Editing a nanobody against a Bacillaceae DUF1433 domain-containing protein

Target sequence, possibly one domain of the protein: MNSNKENYDEETVKKAKINVTSYIKNNYADIENLTVNDPYEAEMGIMTIAGKANGEDFSVSLDTELKIAGVAILSENFPKKKEECLEKICDY

Starting nanobody sequence: QLQLVESGGGLVQAGGSMRLSCAASGTIANVLMGWHRQAPGKQRELVAKILSESPTYDDSVKGRFTISRDNTKNTVYLQMNSLKVEDTAVYYCAALVFTYGMKLYWGQGTQVTVSS

Predicted structure:
């Protein structure tokens, strides 16, 4: 059973997806296709959003203020981080 | 592989206090750290977690327990005040690390027994 929507209301889902979309677009280069799924509750109750950028998988985890807390990317083919964002998270 | 070792458990009277420690074998900066507990016959449940400086608590412990971290010592703490018999459990330290996907690490646990 996936995390049901009773864990996250519609406004929270909308804001979380907007934040993840903005994070990916502002921090990674050459985003041509972006899929951002609904959030789910992962291990230790952390809000997590999975998606694809240019066909490559990502997962991001969000804190209670809906800020990016962690990023999991396994593919070497994932879009490259923008050079100015290599040592910091660029604004989103 | 990140290793986690809990300490500080033992026997305490109801209403008392106890501090648990969890020492990590590597950096816990930018790692989601947490405490879970498992009472006899029950499922393991999250008690408190902390990411950076932002703690979150289960309702049953809010106001009584405080999670904190010292990144220079790679250690996370659980200060438990106003203990109740129902807090009796094995307490487990957990770390969720985001490198190479999400990987969850567990300690071996420390027993906390609260007597009335």
């Amino acid at each position: 059973m996936n995390s049901n929507k009773e864990n996250y209301d519609e406004e929270t889902v909308k804001k979380a997806k907007i934040n993840v979309t903005s994070y990916i677009k502002n921090n990674y280069a050459d985003i041509e296709n972006l899929t951002v799924n609904d959030p789910y509750e992962a291990e230790m109750g952390i809000m997590t959003i999975a998606g694809k950028a240019n066909g490559e998988d990502f997962s991001v985890s969000l804190d209670t203020e809906l800020k990016i807390a962690g990023v999991a990317i396994l593919s070497e083919n994932f879009p490259k981080k923008k050079e100015e964002c290599l040592e910091k998270i660029c604004d989103y | 592989q990140l290793q986690l070792v809990e300490s500080g458990g033992g026997l305490v009277q109801a209403g008392g206090s106890m501090r648990l420690s969890c020492a990590a074998s590597g950096t816990i900066a930018n790692v989601l750290m947490g405490w879970h507990r498992q009472a006899p016959g029950k499922q393991r449940e999250l008690v408190a977690k902390i990411l950076s400086e932002s703690p979150t608590y289960d309702d049953s412990v809010k106001g009584r327990f405080t999670i904190s971290r010292d990144n220079t010592k790679n250690t996370v703490y659980l200060q438990m005040n106003s203990l109740k018999v129902e807090d009796t459990a094995v307490y487990y330290c957990a770390a969720l690390v985001f490198t190479y996907g999400m990987k969850l690490y567990w300690g071996q646990g420390t027993q906390v027994t609260v007597s009335s």

The site spans target strands and loops around Glu43 to Ile46 and Ser61 to Ala72. Target Met44, in a loop, is surrounded by binder Leu32, His36, Leu46, Lys49, Ala94 and Leu104. Numbering is sequential along each chain, not an antibody scheme.

All structures and effects on binding are computed rather than measured. Each trial edits the incumbent, the best nanobody so far, and edits carry forward only where stated.

Problem 1. CDR3 Thr99 has no stable contact with the target. What does T99D do?

Solution. The edit is predicted to be neutral. Asp99 also finds no steady partner, which probably explains the result.

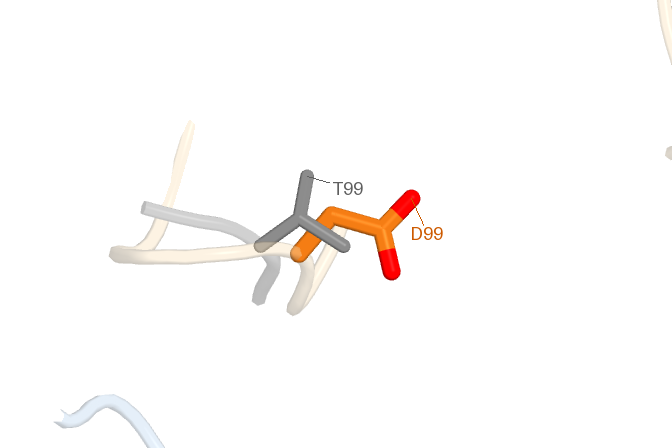
T99D, with no target residue near enough to draw; close-ups show old side chains gray, new ones orange and target residues blue. Dashes in these pictures mark polar contacts in a single prediction; the text counts only contacts that most of the models share.

Problem 2. CDR1 Leu32 rests against target Met44 and Ile46, while CDR3 Gly101 grazes target Ala72 and Leu74. How does L32M/G101L fare?

Solution. It underperforms in silico and cannot be placed reliably. Flexible methionine may fit less well than branched leucine, or replacing glycine may strain the loop.

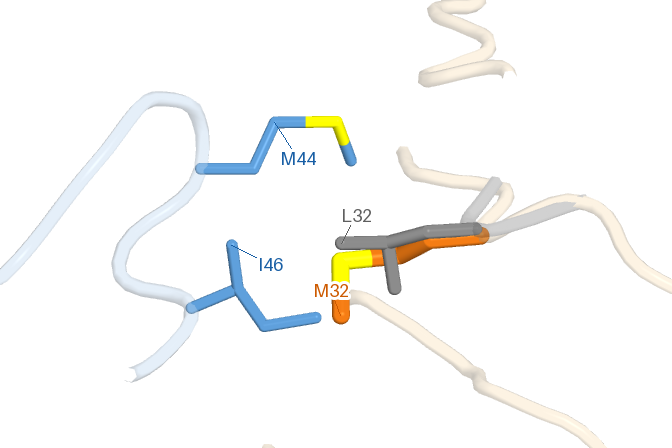
L32M beside target Met44 and Ile46.

Problem 3. CDR1 Gly34 just reaches target Met44. What follows from G34W?

Solution. Predicted affinity is far lower, and no dependable pose emerges. Tryptophan probably fills space that target Met44 needs.

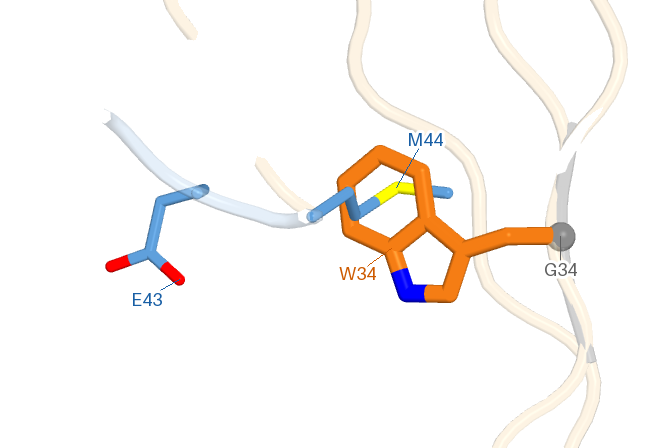
G34W overlaid on the earlier pose, with target Glu43 and Met44.

Problem 4. In CDR3, Thr99 lacks a steady partner and Met102 brushes target Ala42, Thr48, Ser61 and Ala72. What does T99D/M102N do?

Solution. The pair is predicted to be beneficial and carries forward. Asn102 lightly contacts target Ser61 and Ala72, Asp99 stays free, and target Ala69 now meets binder Phe98 instead of Leu51. Since T99D alone is neutral, the smaller, polar Asn102 probably drives the gain.

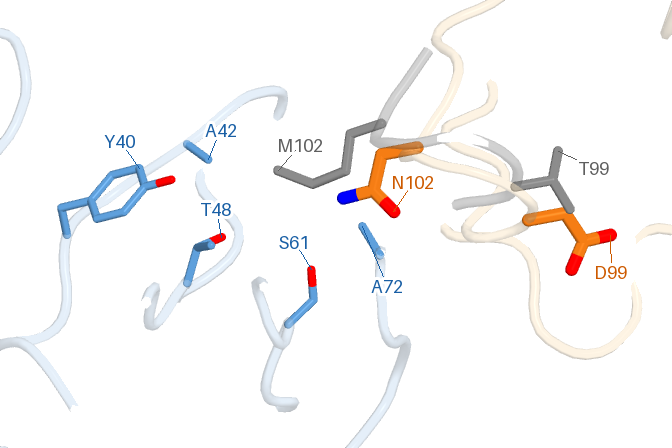
T99D/M102N with target Tyr40, Ala42, Thr48, Ser61 and Ala72.

Problem 5. CDR2 Ser52 makes no lasting target contact. How does S52R compare?

Solution. It outperforms the incumbent in silico and replaces it. Arg52 forms a salt bridge with target Asp63, suggesting that a long, positive side chain exploits a charge beyond serine's reach.

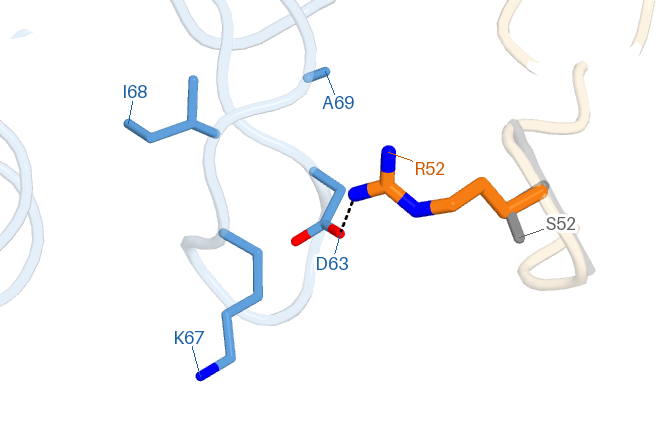
S52R with target Asp63, Lys67, Ile68 and Ala69.

Problem 6. CDR3 Phe98 lies against target Ser61, Ala69 and Gly70. What is the effect of F98L?

Solution. It is predicted to be tolerated, and the incumbent stays. Of those contacts, Leu98 keeps only Ala69, so the aromatic ring appears dispensable.

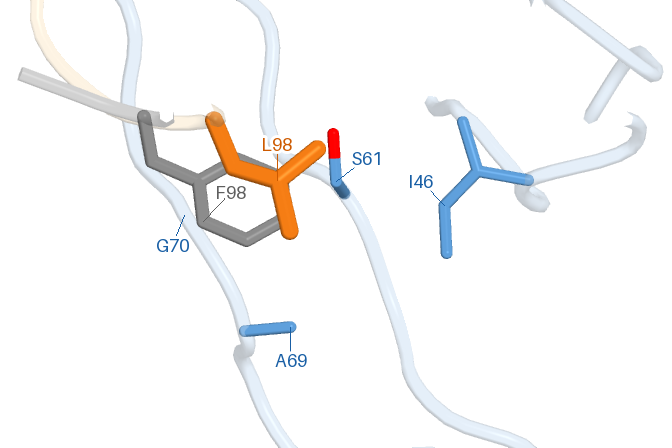
F98L with target Ile46, Ser61, Ala69 and Gly70.

Problem 7. CDR2 Leu51 now leans on target Asp63, and CDR3 Leu104 on target Glu43 and Met44. What does L51G/L104V do?

Solution. The pair is predicted to be severely damaging, leaving the pose uncertain. Shortening both leucines probably removes useful packing, though either edit could dominate.

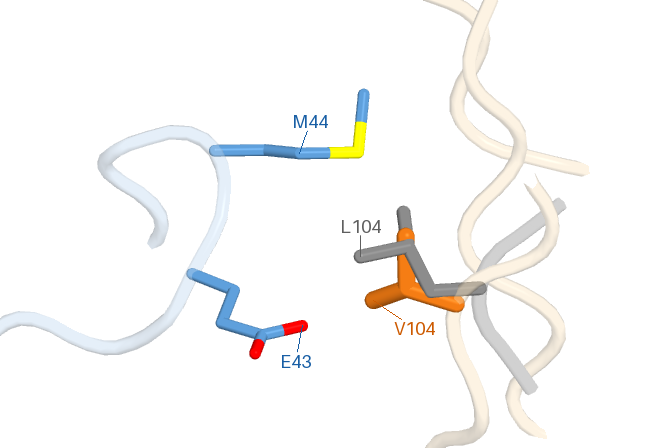
L104V beside target Glu43 and Met44.

Problem 8. Binder Leu32 contacts target Met44 and Ile46, while binder Phe98 covers target Ser61, Ala69 and Gly70. How does L32Y/F98M fare?

Solution. It is predicted to impair binding greatly, with no trustworthy pose. Position 98 accepts leucine, so crowding by Tyr32 is the likelier cause, although neither edit is tested alone.

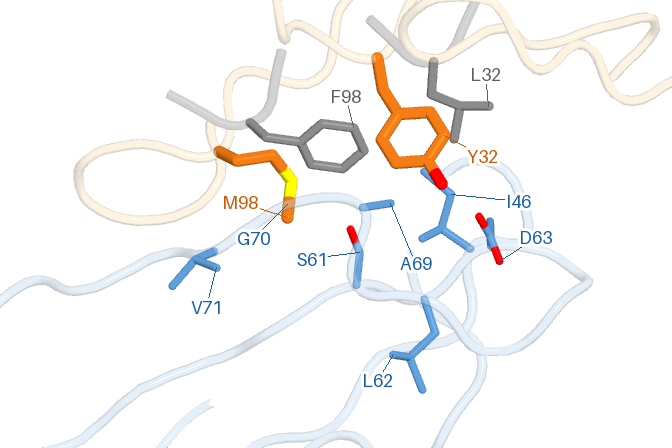
L32Y/F98M with target residues including Ile46, Ser61, Ala69 and Gly70.

Problem 9. In CDR3, Ala94 sits against target Met44, and Phe98 against target Ser61, Ala69 and Gly70. What follows from A94R/F98V?

Solution. Predicted affinity is much lower, and the complex cannot be modelled with confidence. Arginine may force bulk and charge into the pocket around target Met44, and the shorter valine may also lose packing.

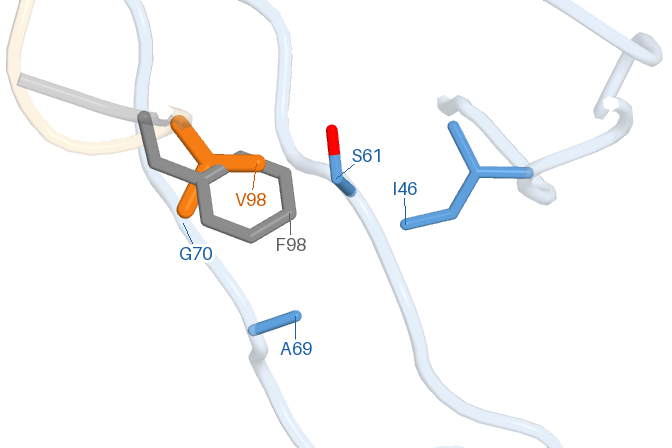
F98V overlaid on the earlier pose, with target Ile46, Ser61, Ala69 and Gly70.

Problem 10. Binder Arg52 pairs with target Asp63. What does R52M do?

Solution. The edit is predicted to be deleterious. Met52, long but uncharged, holds no steady contact, suggesting that arginine's charged tip matters more than length alone.

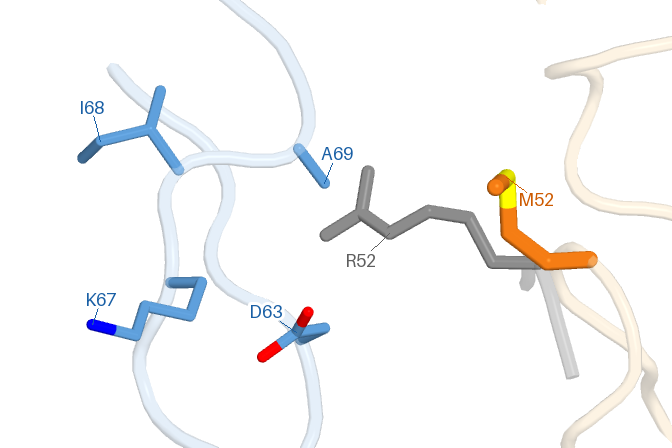
R52M with target Asp63, Lys67, Ile68 and Ala69.

Problem 11. CDR2 Thr56 has no consistent target partner. How does T56R compare?

Solution. Predicted affinity is about the same, so Thr56 stays. Arg56 lies against target Thr64 and hydrogen-bonds to it, but the cost of ordering a flexible side chain may cancel that gain.

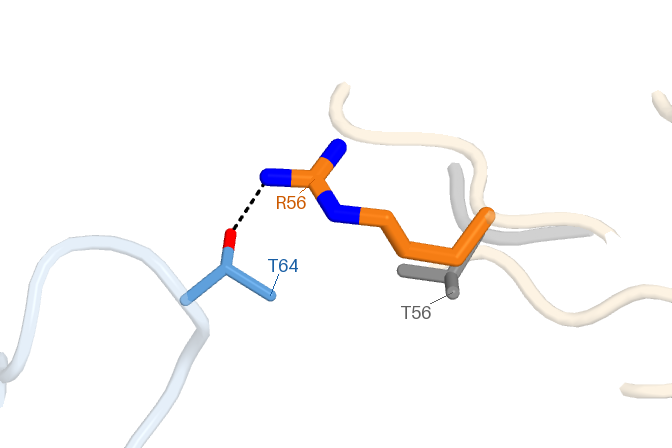
T56R beside target Thr64.

Problem 12. CDR2 Ser54 grazes target Thr64, while CDR3 Tyr100 makes no stable contact. What does S54T/Y100G do?

Solution. The pair is predicted to be advantageous and joins the incumbent. Thr54 still grazes target Thr64, and Gly100 just reaches target Val71. These faint contacts do not explain the gain. Glycine may let CDR3 settle closer, but neither edit is isolated.

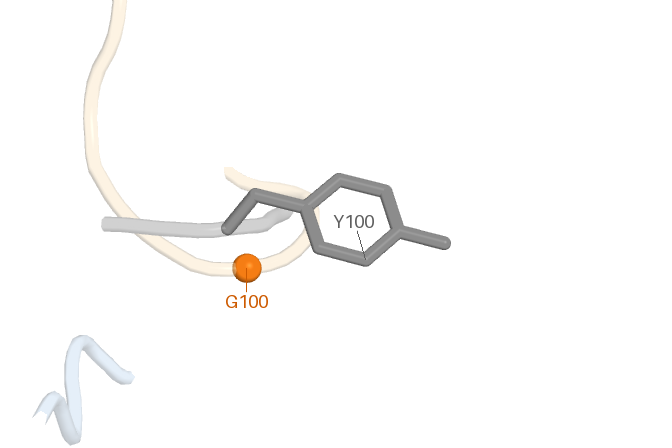
Y100G, with no target residue near enough to draw.

Problem 13. CDR3 Gly101 brushes target Val71 and Ala72. What is the effect of G101I?

Solution. It is predicted to be neutral and is not kept. Ile101 rests on target Leu74, and binder Gly100 gains a backbone-to-backbone hydrogen bond with target Ile73. The contacts do not reveal why these additions bring no benefit.

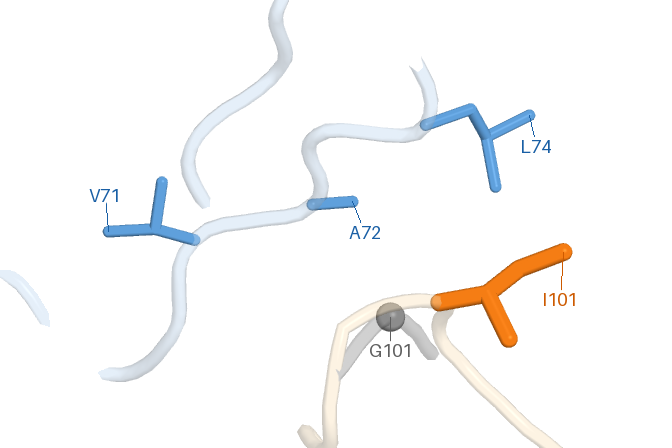
G101I with target Val71, Ala72 and Leu74.

Problem 14. Binder Arg52 pairs with target Asp63 and now hydrogen-bonds to the target Ile68 backbone, while binder Asn102 hydrogen-bonds to target Ser61. How does R52G/N102F fare?

Solution. It underperforms badly in silico and yields no reliable pose. Neither replacement can make those side-chain bonds, a likely cause, though each edit's share is unknown.

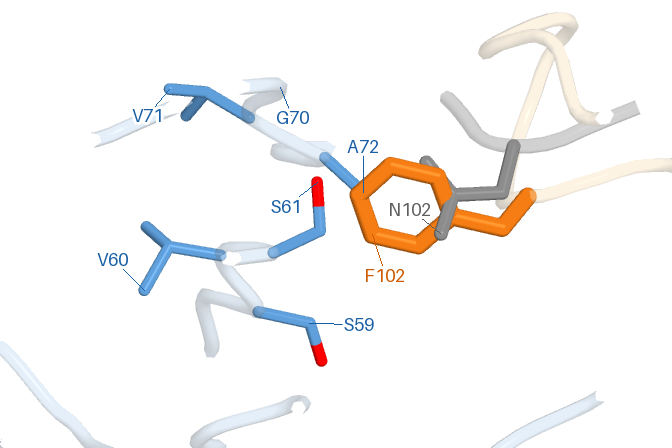
N102F with target Ser59 to Ser61 and Gly70 to Ala72.

Problem 15. CDR2 Lys49 lies along target Met44 and hydrogen-bonds to the target backbone at Met44 and Gly45. Binder Gly100 skims target Val71. What does K49R/G100R do?

Solution. The pair is predicted to be tolerated, leaving the incumbent unchanged. Arg49 keeps lysine's contacts and adds target Ile46, binder Leu46 gains contact with target Met44, and Arg100 has no steady partner. Arginine seems able to stand in for lysine as a hydrogen-bond donor.

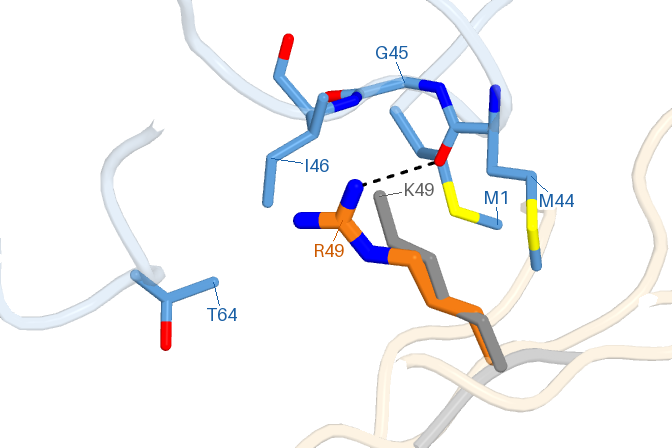
K49R with target residues including Met44, Gly45 and Ile46.

Problem 16. Binder Thr56 now lightly touches target Thr64, and binder Asn102 hydrogen-bonds to target Ser61. What follows from T56Q/N102P?

Solution. The pair is predicted to be strongly deleterious. Gln56 keeps its faint contact, while Pro102 only grazes target Ala72. Binder Arg52 loses its bond to target Ile68, and binder Leu104 leaves target Glu43, although binder Leu46 gains target Met44. Since position 56 tolerates arginine, proline is the likelier cause, removing a hydrogen bond and perhaps distorting CDR3.

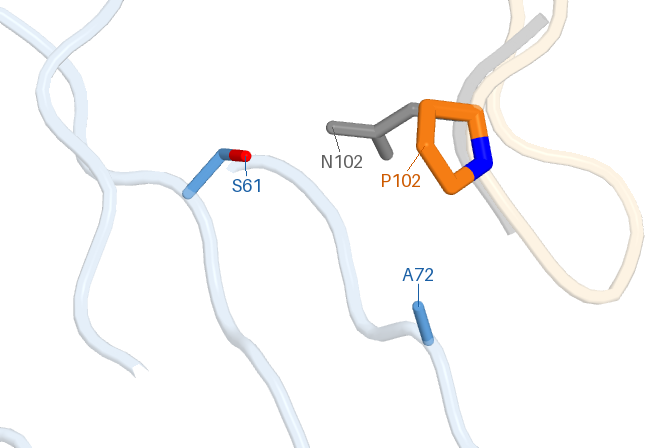
N102P beside target Ser61 and Ala72.

Problem 17. Binder Ala94 abuts target Met44. How does A94M compare?

Solution. Predicted affinity is far lower, with no convincing pose. Methionine is nonpolar, so size is the probable difficulty, consistent with the earlier variant carrying Arg94.

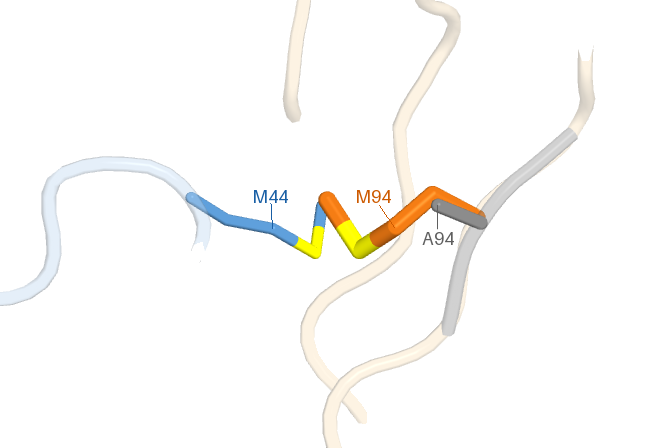
A94M overlaid on the earlier pose, with target Met44.

Problem 18. Binder Phe98 still covers target Ser61, Ala69 and Gly70. What does F98L do in the present incumbent?

Solution. It is predicted to improve binding and is kept. Leu98 nestles against target Ile46, Ser61 and Ala69. Binder Asp99 and the Gly100 backbone both hydrogen-bond to the target Val71 backbone, and binder Leu96 reaches target Met44. Binder Asn102 loses its bond to target Ser61, and binder Leu104 its contact with target Glu43. The same edit is neutral without S54T/Y100G, so leucine and the flexible Gly100 may together let CDR3 approach the target strand.

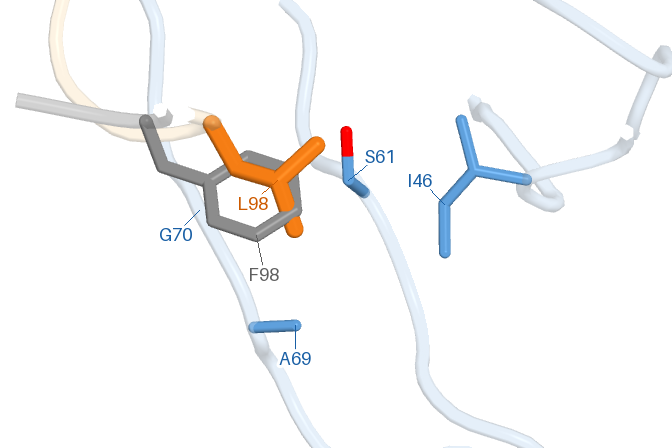
F98L with target Ile46, Ser61, Ala69 and Gly70.

The best design overall carries S52R/S54T/F98L/T99D/Y100G/M102N. It far outperforms the start in silico, and its interface is confidently modelled.

Final sequence: QLQLVESGGGLVQAGGSMRLSCAASGTIANVLMGWHRQAPGKQRELVAKILRETPTYDDSVKGRFTISRDNTKNTVYLQMNSLKVEDTAVYYCAALVLDGGNKLYWGQGTQVTVSS

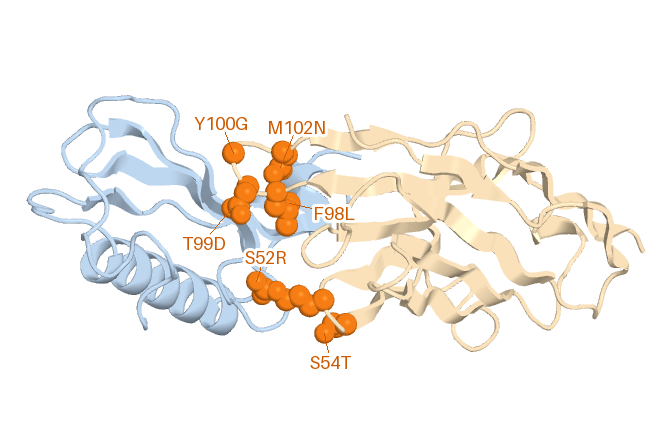
The final complex, target pale blue and binder pale orange, with side chains that differ from the start as orange spheres.

The predictions favor a close-fitting, largely nonpolar pocket for target Met44, built from binder Leu32, Ala94, Leu96 and Leu104 with framework His36 and Leu46. Beside it, lysine or arginine at binder position 49 hydrogen-bonds to the target backbone. They also favor a positive charge at position 52, where arginine pairs with target Asp63 alongside binder Leu51.

In CDR3, the preferred combination is a medium-sized hydrophobic Leu98, then Asp99 and Gly100 bonding to the target Val71 backbone, and a small, polar Asn102, which ends up hydrogen-bonded to target Glu43. The predictions argue against bulk at binder positions 34 and 94 and against removing the charge at 52. On the weaker evidence of paired edits, they also discourage replacing Leu32, shortening Leu51 and Leu104 together, and placing proline or phenylalanine at 102.